Mutations at the interface of a nanobody with the methanogenic corrinoid protein MtbC1

The nanobody covers a surface of MtbC1 built from helices and adjoining loops, where acidic side chains lie beside hydrophobic ones. Nothing here rests on binding measurements, as structures and effects alike are predicted.

Target sequence, possibly one domain of the protein: MTKEKMLKEIAENLVEMEPENVVKLCNEALNLGILPEEIIDNGLIAGMDEVGKLYEEEEYFVPEVLICADALYAGLDVVKPHITTEDATKPIKVVIGVVQGDTHDIGKIL

Starting nanobody: DVQLVESGGGLVQPGGSLRLSCAASESISGIRSLAWYRQGPGEQRELVAVITSGGRTRYADSVKGRFTISRDNAKNMVYLLMSNLRPEDTAVYYCNRGSRLPWGQGTQVTVSS

The predicted pose of the binder on its target:
Amino acid sequence: MTKEKMLKEIAENLVEMEPENVVKLCNEALNLGILPEEIIDNGLIAGMDEVGKLYEEEEYFVPEVLICADALYAGLDVVKPHITTEDATKPIKVVIGVVQGDTHDIGKIL
Amino acid sequence: DVQLVESGGGLVQPGGSLRLSCAASESISGIRSLAWYRQGPGEQRELVAVITSGGRTRYADSVKGRFTISRDNAKNMVYLLMSNLRPEDTAVYYCNRGSRLPWGQGTQVTVSS
């Protein structure tokens, strides 16, 4: 499986609310030597950007977005231990602004 | 548009159980997510539980381990099994497709001795 296909599948499974598949694919991507930063930026965050579009288009609502965020955090838990110290401080800060599970804070999800 | 009708509420003592039902007017098999919400006295409506078409569930922290959401696509039903009920669970309970549909009348749950 190519790097591009692996990253696309991570994003697609995040969008489809499949946290276990996201975890599995993140582990497979690490085993193939794909950089943690690429998994985060081009897999996990790319998927979450698509979720944001679906929310703006009223195809997804808060319940779907929260489950997608669960998948995001599940994937981050797999990938974060493999990041160098400098990389760990930059991309993860952007993502950590995610919703606390309260419907009143919908803007924090995106 | 699918219509969702809540039922099964009532008066129950603390520690008791109830099962709420949500009947859909159409097939729910293609509906990506279905959810239960509740609104207590003087409070805003809050999300309680979600179930996806794939069967994944998510719960508010206040109900984890006590409430179970389920769906029966063949019967077009969504359920909320509530156990170990507490006075703070007193609310009108609503089901919805995310929050896309107009809110129904809901079903009142009152937990009191």

Residues are numbered sequentially along each chain, without an antibody numbering scheme. All mutations are in the nanobody. Each candidate is made from and compared with the baseline, the best design so far.

Candidate 1. T52S shortens a CDR2 threonine that rests on target Met17, and G98R replaces a CDR3 glycine that grazes target Phe61 and Pro63. Predicted binding with the pair worsens. No reliable complex emerges, so new contacts cannot be described. The lost methyl group or the bulky arginine could be responsible, and neither mutation is kept.

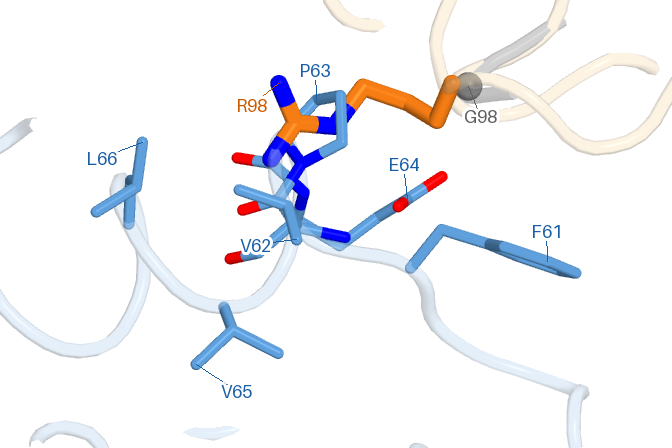
G98R overlaid on the earlier pose near target Phe61, Pro63 and Glu64, with the old side chain gray, the new one orange and target residues blue. Throughout, dashed lines are the polar contacts of just the one model drawn; the description keeps to bonds found in a majority of the models.

Candidate 2. R58N replaces a CDR2 arginine that lies against target Leu66 and Ile67 and forms a salt bridge with Asp70. The binder is expected to end up binding worse, and its placement becomes uncertain. Asparagine is short and neutral, so it probably reproduces neither the packing of arginine's stem nor the charge at its tip. Arg58 stays.

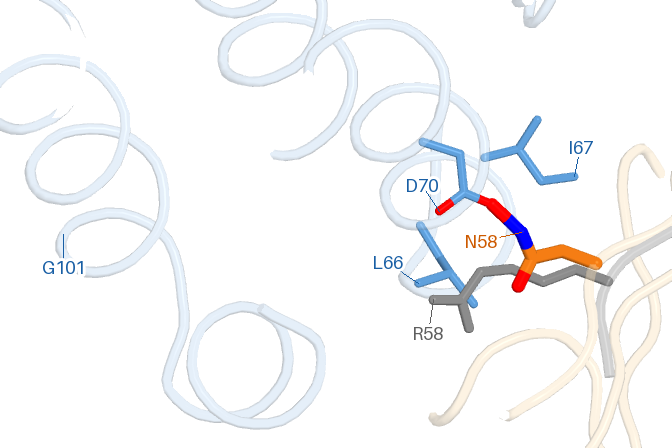
R58N beside target Leu66, Ile67 and Asp70.

Candidate 3. S33H changes a CDR1 serine hydrogen-bonded to target Glu64, and V50P changes a CDR2 valine touching target Pro63 and Ile67. Once both are introduced, the predicted interaction weakens sharply, with no dependable binding geometry. Histidine may crowd the interface, or proline may distort the strand that carries it. Both are discarded.

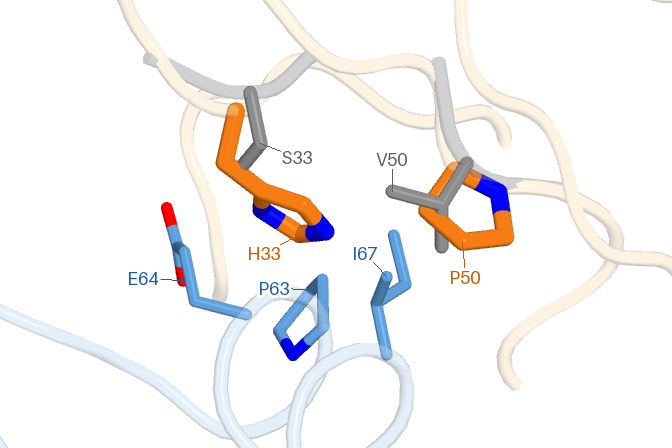
S33H and V50P overlaid on the earlier pose, with target Pro63, Glu64 and Ile67.

Candidate 4. R32H replaces a CDR1 arginine that pairs with target Glu16 and lies along Met17, Tyr60 and Glu64. Versus the baseline, this variant is predicted to be the weaker binder, and it has no trustworthy docked structure. Histidine is shorter and mostly uncharged, which likely suits this acidic patch poorly. Arg32 is retained.

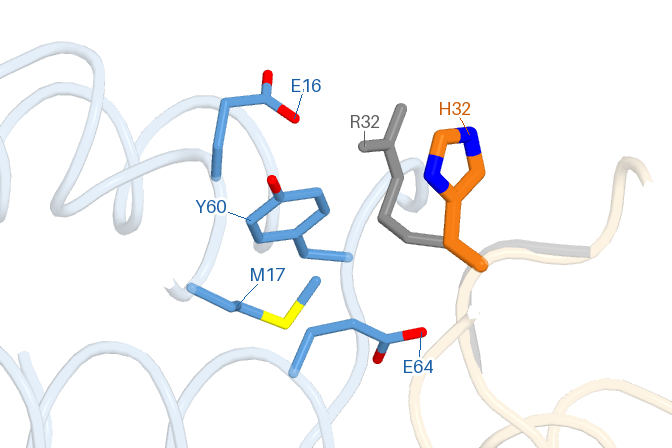
R32H among target Glu16, Met17, Tyr60 and Glu64.

Candidate 5. R100Q removes the charge from a CDR3 residue that leans on target Phe61. Computed binding with R100Q improves. Glutamine preserves that contact, and nanobody Arg32 gains a hydrogen bond to the backbone of target Glu59. The old arginine had no salt bridge to lose, and a smaller side chain may let the neighboring loops settle better. This candidate becomes the baseline.

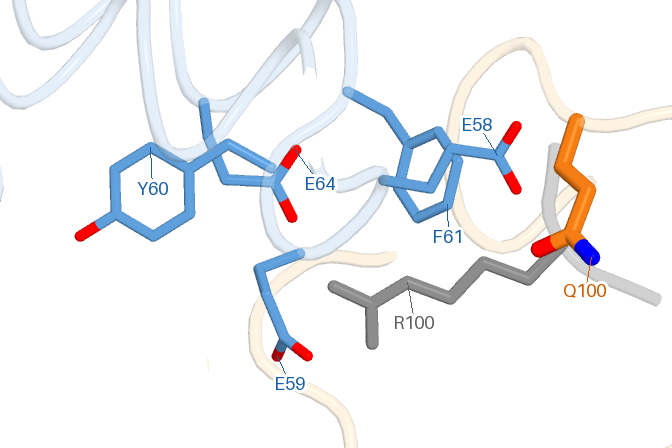
R100Q near target Glu59, Tyr60 and Phe61.

Candidate 6. S33A removes the hydroxyl that bonds to target Glu64, while G54K adds a side chain at a CDR2 position with no stable target contact. With this pair, the binder ends up binding better in the prediction. Ala33 still touches Glu64, and Lys54 forms a salt bridge with target Glu18. The new charge pair is a plausible source of the gain, although the mutations are not tested separately. Both are carried forward.

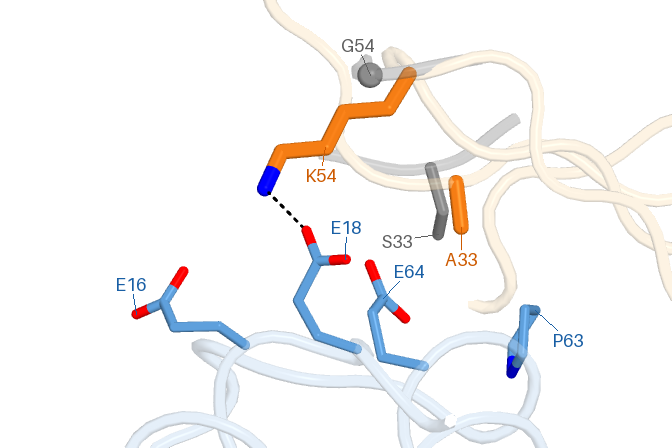
S33A and G54K with target Glu16, Glu18, Pro63 and Glu64.

Candidate 7. R97A truncates a CDR3 arginine that only brushes target Phe61 and Pro63. Once it is introduced, the modelled interaction weakens greatly. Alanine makes no lasting target contact, but so small a change in contacts does not explain the loss. Arg97 may support the shape of CDR3 or offset the target's negative charge, and it stays.

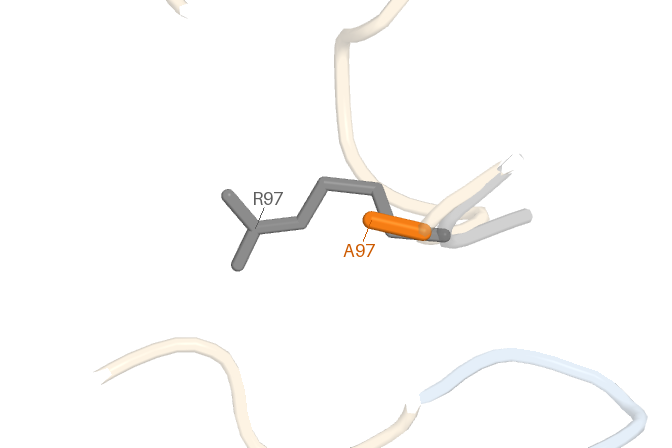
R97A, with the old binder overlaid on the new pose and no target residue close enough to draw.

Candidate 8. G98S and S99R alter neighboring CDR3 residues, a glycine that skims target Phe61 and a serine that rests on it. This variant is predicted to be much weaker than the baseline. Both new residues contact Phe61 and Ser98 hydrogen-bonds to target Glu64, but nanobody Arg32 loses its bond to the target Glu59 backbone. The added contacts may come at the cost of a strained or shifted loop. Neither mutation is kept.

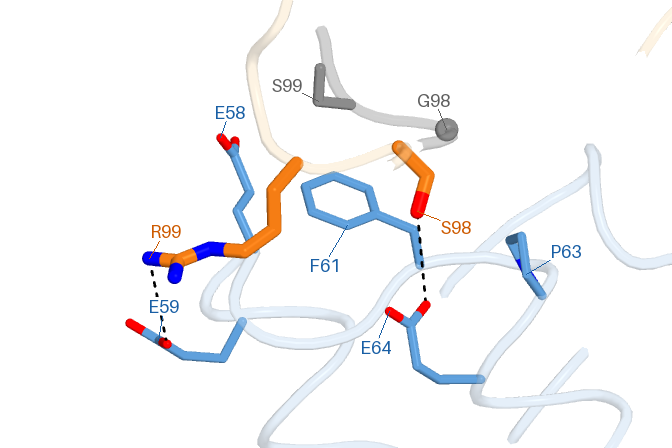
G98S and S99R near target Glu59, Phe61 and Glu64.

Candidate 9. T52I replaces a threonine now only in marginal contact with target Met17 and Ile67, and L101F replaces a CDR3 leucine with no consistent target contact. Predicted binding with the two improves. Ile52 sits against Met17 and Phe101 against target Phe61, suggesting better coverage of both hydrophobic side chains. Nanobody Arg32 also gains a salt bridge to target Glu64, Lys54 a hydrogen bond to the target Glu16 backbone, and Gln100 one to target Tyr55. Both mutations join the baseline.

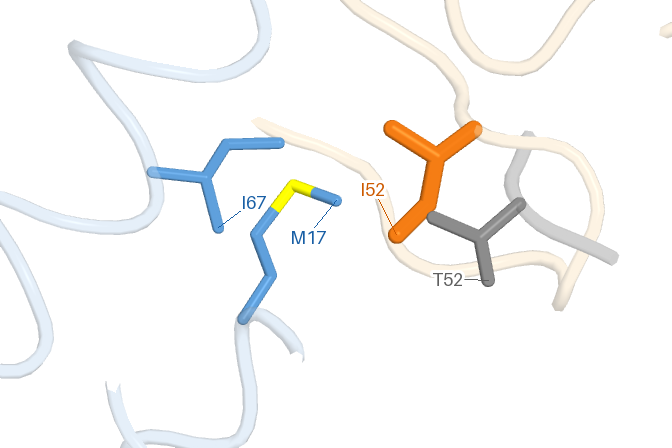
T52I beside target Met17 and Ile67.

Candidate 10. K54Y replaces the lysine engaging target Glu16 and Glu18, and R58M replaces the arginine spanning target Leu66, Ile67 and Asp70. The binder is expected to end up binding far worse. Tyr54 hardly reaches the glutamates, while Met58 keeps the hydrophobic contacts but not the Asp70 salt bridge. Target Pro63 exchanges nanobody Leu47 for Ala33 as a partner. Losing charge pairs at both positions probably accounts for the decline, and the baseline stands.

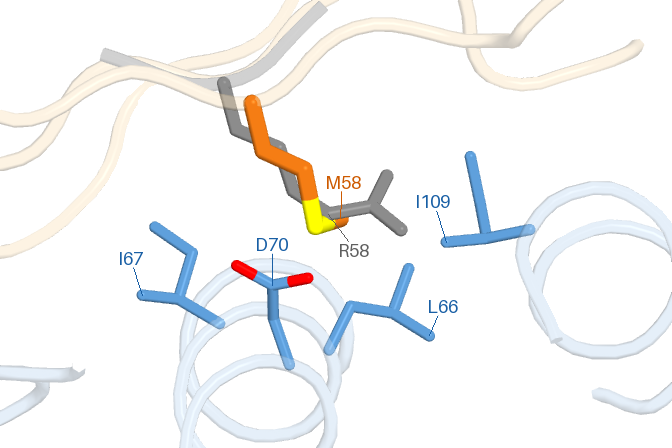
R58M beside target Leu66, Ile67 and Asp70.

Candidate 11. R56Y changes a CDR2 arginine that pairs with target Glu18 and Glu20, bonds to the Met17 backbone and covers Pro19. It comes with R58K, at the arginine paired with target Asp70. Once both are introduced, the computed interaction weakens. Lys58 keeps the arginine's contacts, whereas Tyr56 touches target Pro19 and Ile67 without any polar link. Nanobody Arg32 also loses its bridge to target Glu64, and Leu47 leaves target Pro63 and Leu66. Position 56 is the likelier cause, though it is not isolated here, and both mutations are dropped.

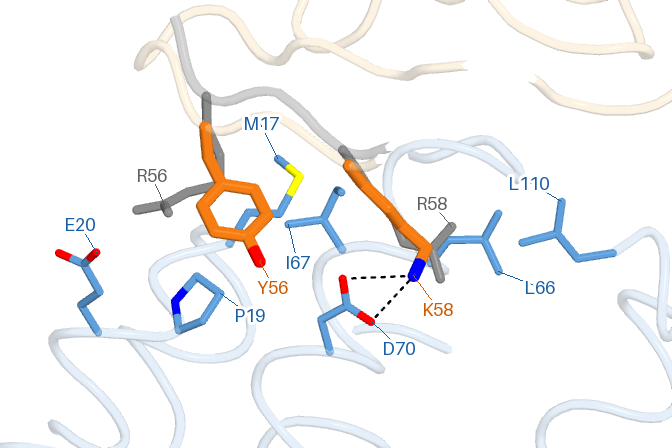
R56Y and R58K with target Met17, Pro19, Glu20, Ile67 and Asp70.

Candidate 12. V50I enlarges the valine on target Pro63, and I52K puts a charge in place of the isoleucine on target Met17. Against the baseline, this variant is predicted to be by far the weaker binder, and no credible complex is obtained. Lysine may be costly to bury against methionine, or position 50 may lack room. Neither is adopted.

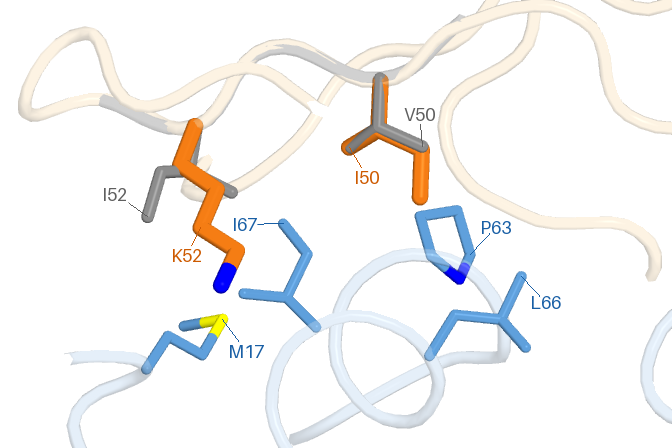
V50I and I52K overlaid on the earlier pose, with target Met17, Pro63 and Ile67.

Candidate 13. S99E lengthens a CDR3 serine that now lightly touches target Val62 and Thr103. Modelled binding with S99E improves. Glu99 packs against Val62, presumably through its methylene groups, and forms no salt bridge. Its reach may help, but this contact only partly explains a gain from adding an acid against an acidic target. S99E enters the baseline.

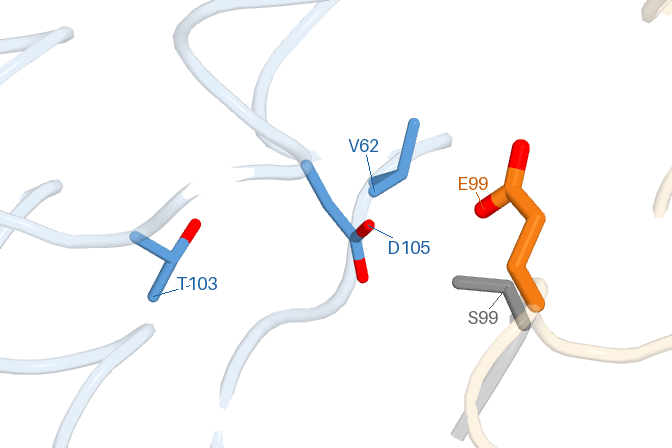
S99E near target Val62, Thr103 and Asp105.

Candidate 14. A33K replaces the alanine against target Glu64, and E99D shortens the glutamate on target Val62. With these mutations, the binder ends up binding much worse in the prediction and has no well-defined position. Although lysine complements Glu64 in charge, it may not fit, as is possible for histidine in candidate 3. Aspartate may also fall short of Val62. Both are discarded.

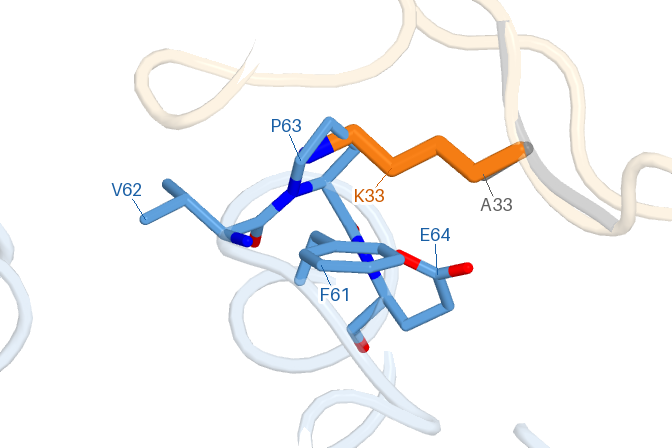
A33K overlaid on the earlier pose, near target Phe61, Pro63 and Glu64.

Candidate 15. A35V enlarges a CDR1 alanine that contacts target Pro63. Once it is introduced, the predicted interaction persists essentially unaltered. Val35 still meets Pro63 and nanobody Ala33 joins it, but nanobody Leu47 loses target Pro63 and Leu66, and Val50 loses target Ile67. The extra bulk seems merely to redistribute the packing, and Ala35 remains.

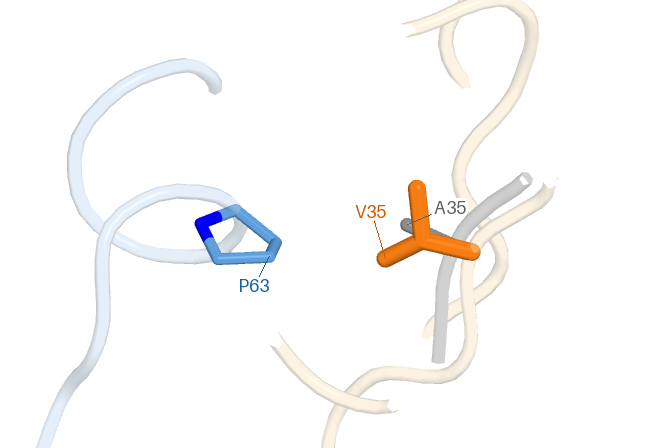
A35V beside target Pro63.

Candidate 16. R32H revisits the arginine that now lies on target Met17 and Tyr60, bonds to the Glu59 backbone and pairs with Glu64. Alongside it, G98Q replaces the glycine grazing target Pro63. This variant is expected to bind far more weakly than the baseline. His32 retains only packing on Glu64. Gln98 reaches target Phe61 and Val62, but nanobody Ala35 and Leu47 leave Pro63, and Val50 leaves target Ile67. Candidate 4 suggests that histidine is at least partly responsible, and neither mutation is kept.

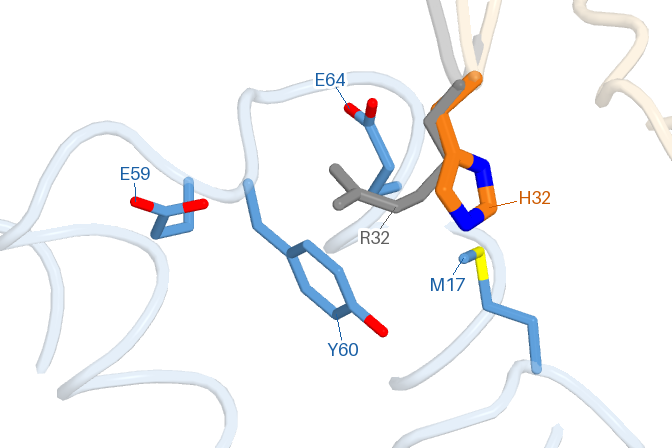
R32H among target Met17, Glu59, Tyr60 and Glu64.

Candidate 17. R56Q neutralizes the arginine that engages target Met17, Glu18, Pro19 and Glu20. Predicted binding with R56Q worsens. Glutamine keeps the hydrogen bond to the Met17 backbone but loses both salt bridges and the Pro19 contact. Together with candidate 11, this suggests that the site needs a long, positive side chain. Arg56 stays.

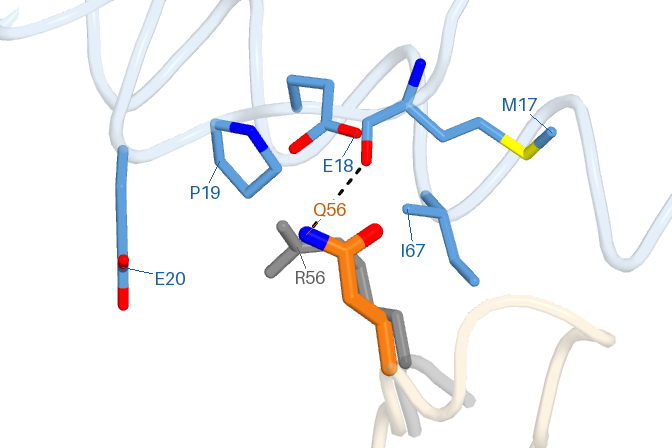
R56Q near target Met17, Glu18, Pro19 and Glu20.

Candidate 18. F101L returns the phenylalanine on target Phe61 to the original leucine. The binder is computed to end up binding worse. Leu101 has no persistent target contact, and nanobody Ala35 and Leu47 lose their packing on target Pro63, with Leu47 also leaving Leu66. This reversal isolates one mutation from candidate 9 and suggests that the aromatic contact steadies the wider interface. Phe101 is retained.

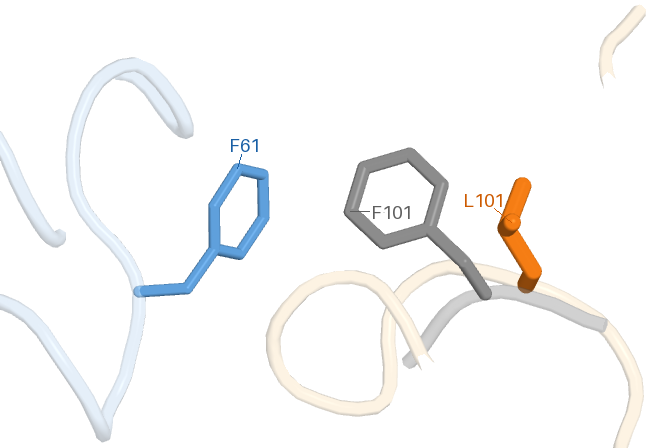
F101L beside target Phe61.

Candidate 19. I52M changes the isoleucine on target Met17, and R58V shortens the arginine across target Leu66, Ile67 and Asp70. Once both are introduced, the predicted interaction weakens substantially. Met52 touches Met17 and Ile67, but Val58 keeps only Ile67, and nanobody Lys54 loses its bond to the target Glu16 backbone. As in candidates 2 and 10, removing the positive charge at position 58 is a likely contributor. Both mutations are dropped.

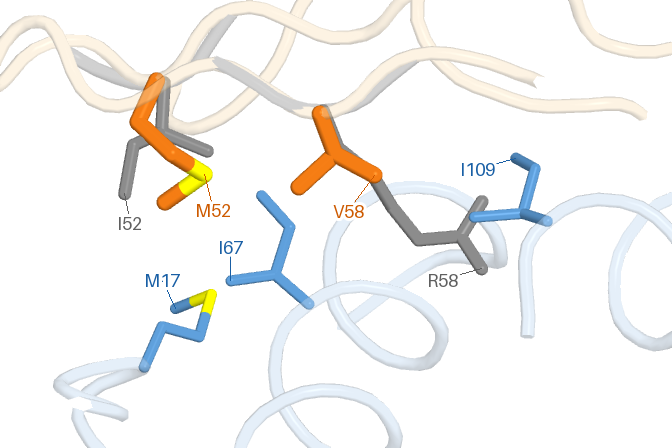
I52M and R58V near target Met17 and Ile67, with the old binder overlaid on the new pose.

The best design overall is candidate 13, which carries S33A, T52I, G54K, S99E, R100Q and L101F. It is predicted to bind far better than the starting nanobody, and its interface is modelled with confidence.

Final nanobody: DVQLVESGGGLVQPGGSLRLSCAASESISGIRALAWYRQGPGEQRELVAVIISKGRTRYADSVKGRFTISRDNAKNMVYLLMSNLRPEDTAVYYCNRGEQFPWGQGTQVTVSS

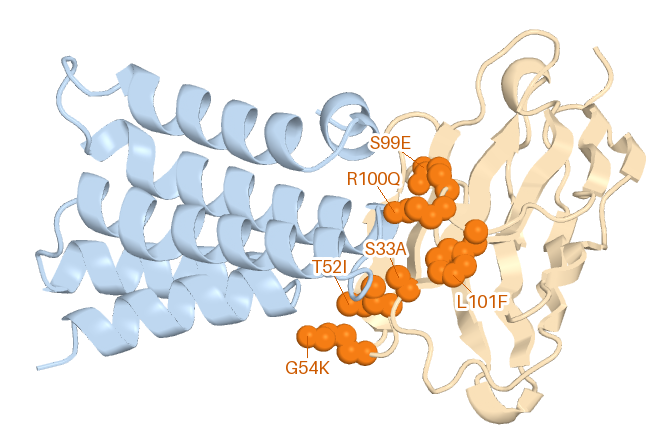
The final complex, with the target pale blue, the nanobody pale orange and side chains that differ from the start as orange spheres.

Against this target, the predictions favor long, positive side chains facing the acidic residues. Nanobody Arg32 meets target Glu64, Lys54 meets Glu18, Arg56 meets Glu18 and Glu20, and Arg58 meets Asp70. The first three also hydrogen-bond to the target backbone. Between these charge pairs, the predictions favor compact nonpolar residues, with nanobody Ile52 on target Met17 and Ala35, Leu47 and Val50 over the patch formed by target Pro63, Leu66 and Ile67. In CDR3, they favor an aromatic ring at position 101 against target Phe61, glutamine at 100 beside target Tyr55 and Phe61, and glutamate at 99 on target Val62.

The predictions disfavor neutral replacements at positions 32, 56 and 58, and truncation of Arg97 despite its sparse contacts. Enlarging positions 33 or 98, or changing Val50, also accompanies weaker predicted binding, though only in paired mutations. Positive charge is not favored everywhere on this acidic surface, and appears most useful where it can reach a carboxylate without disturbing the hydrophobic packing.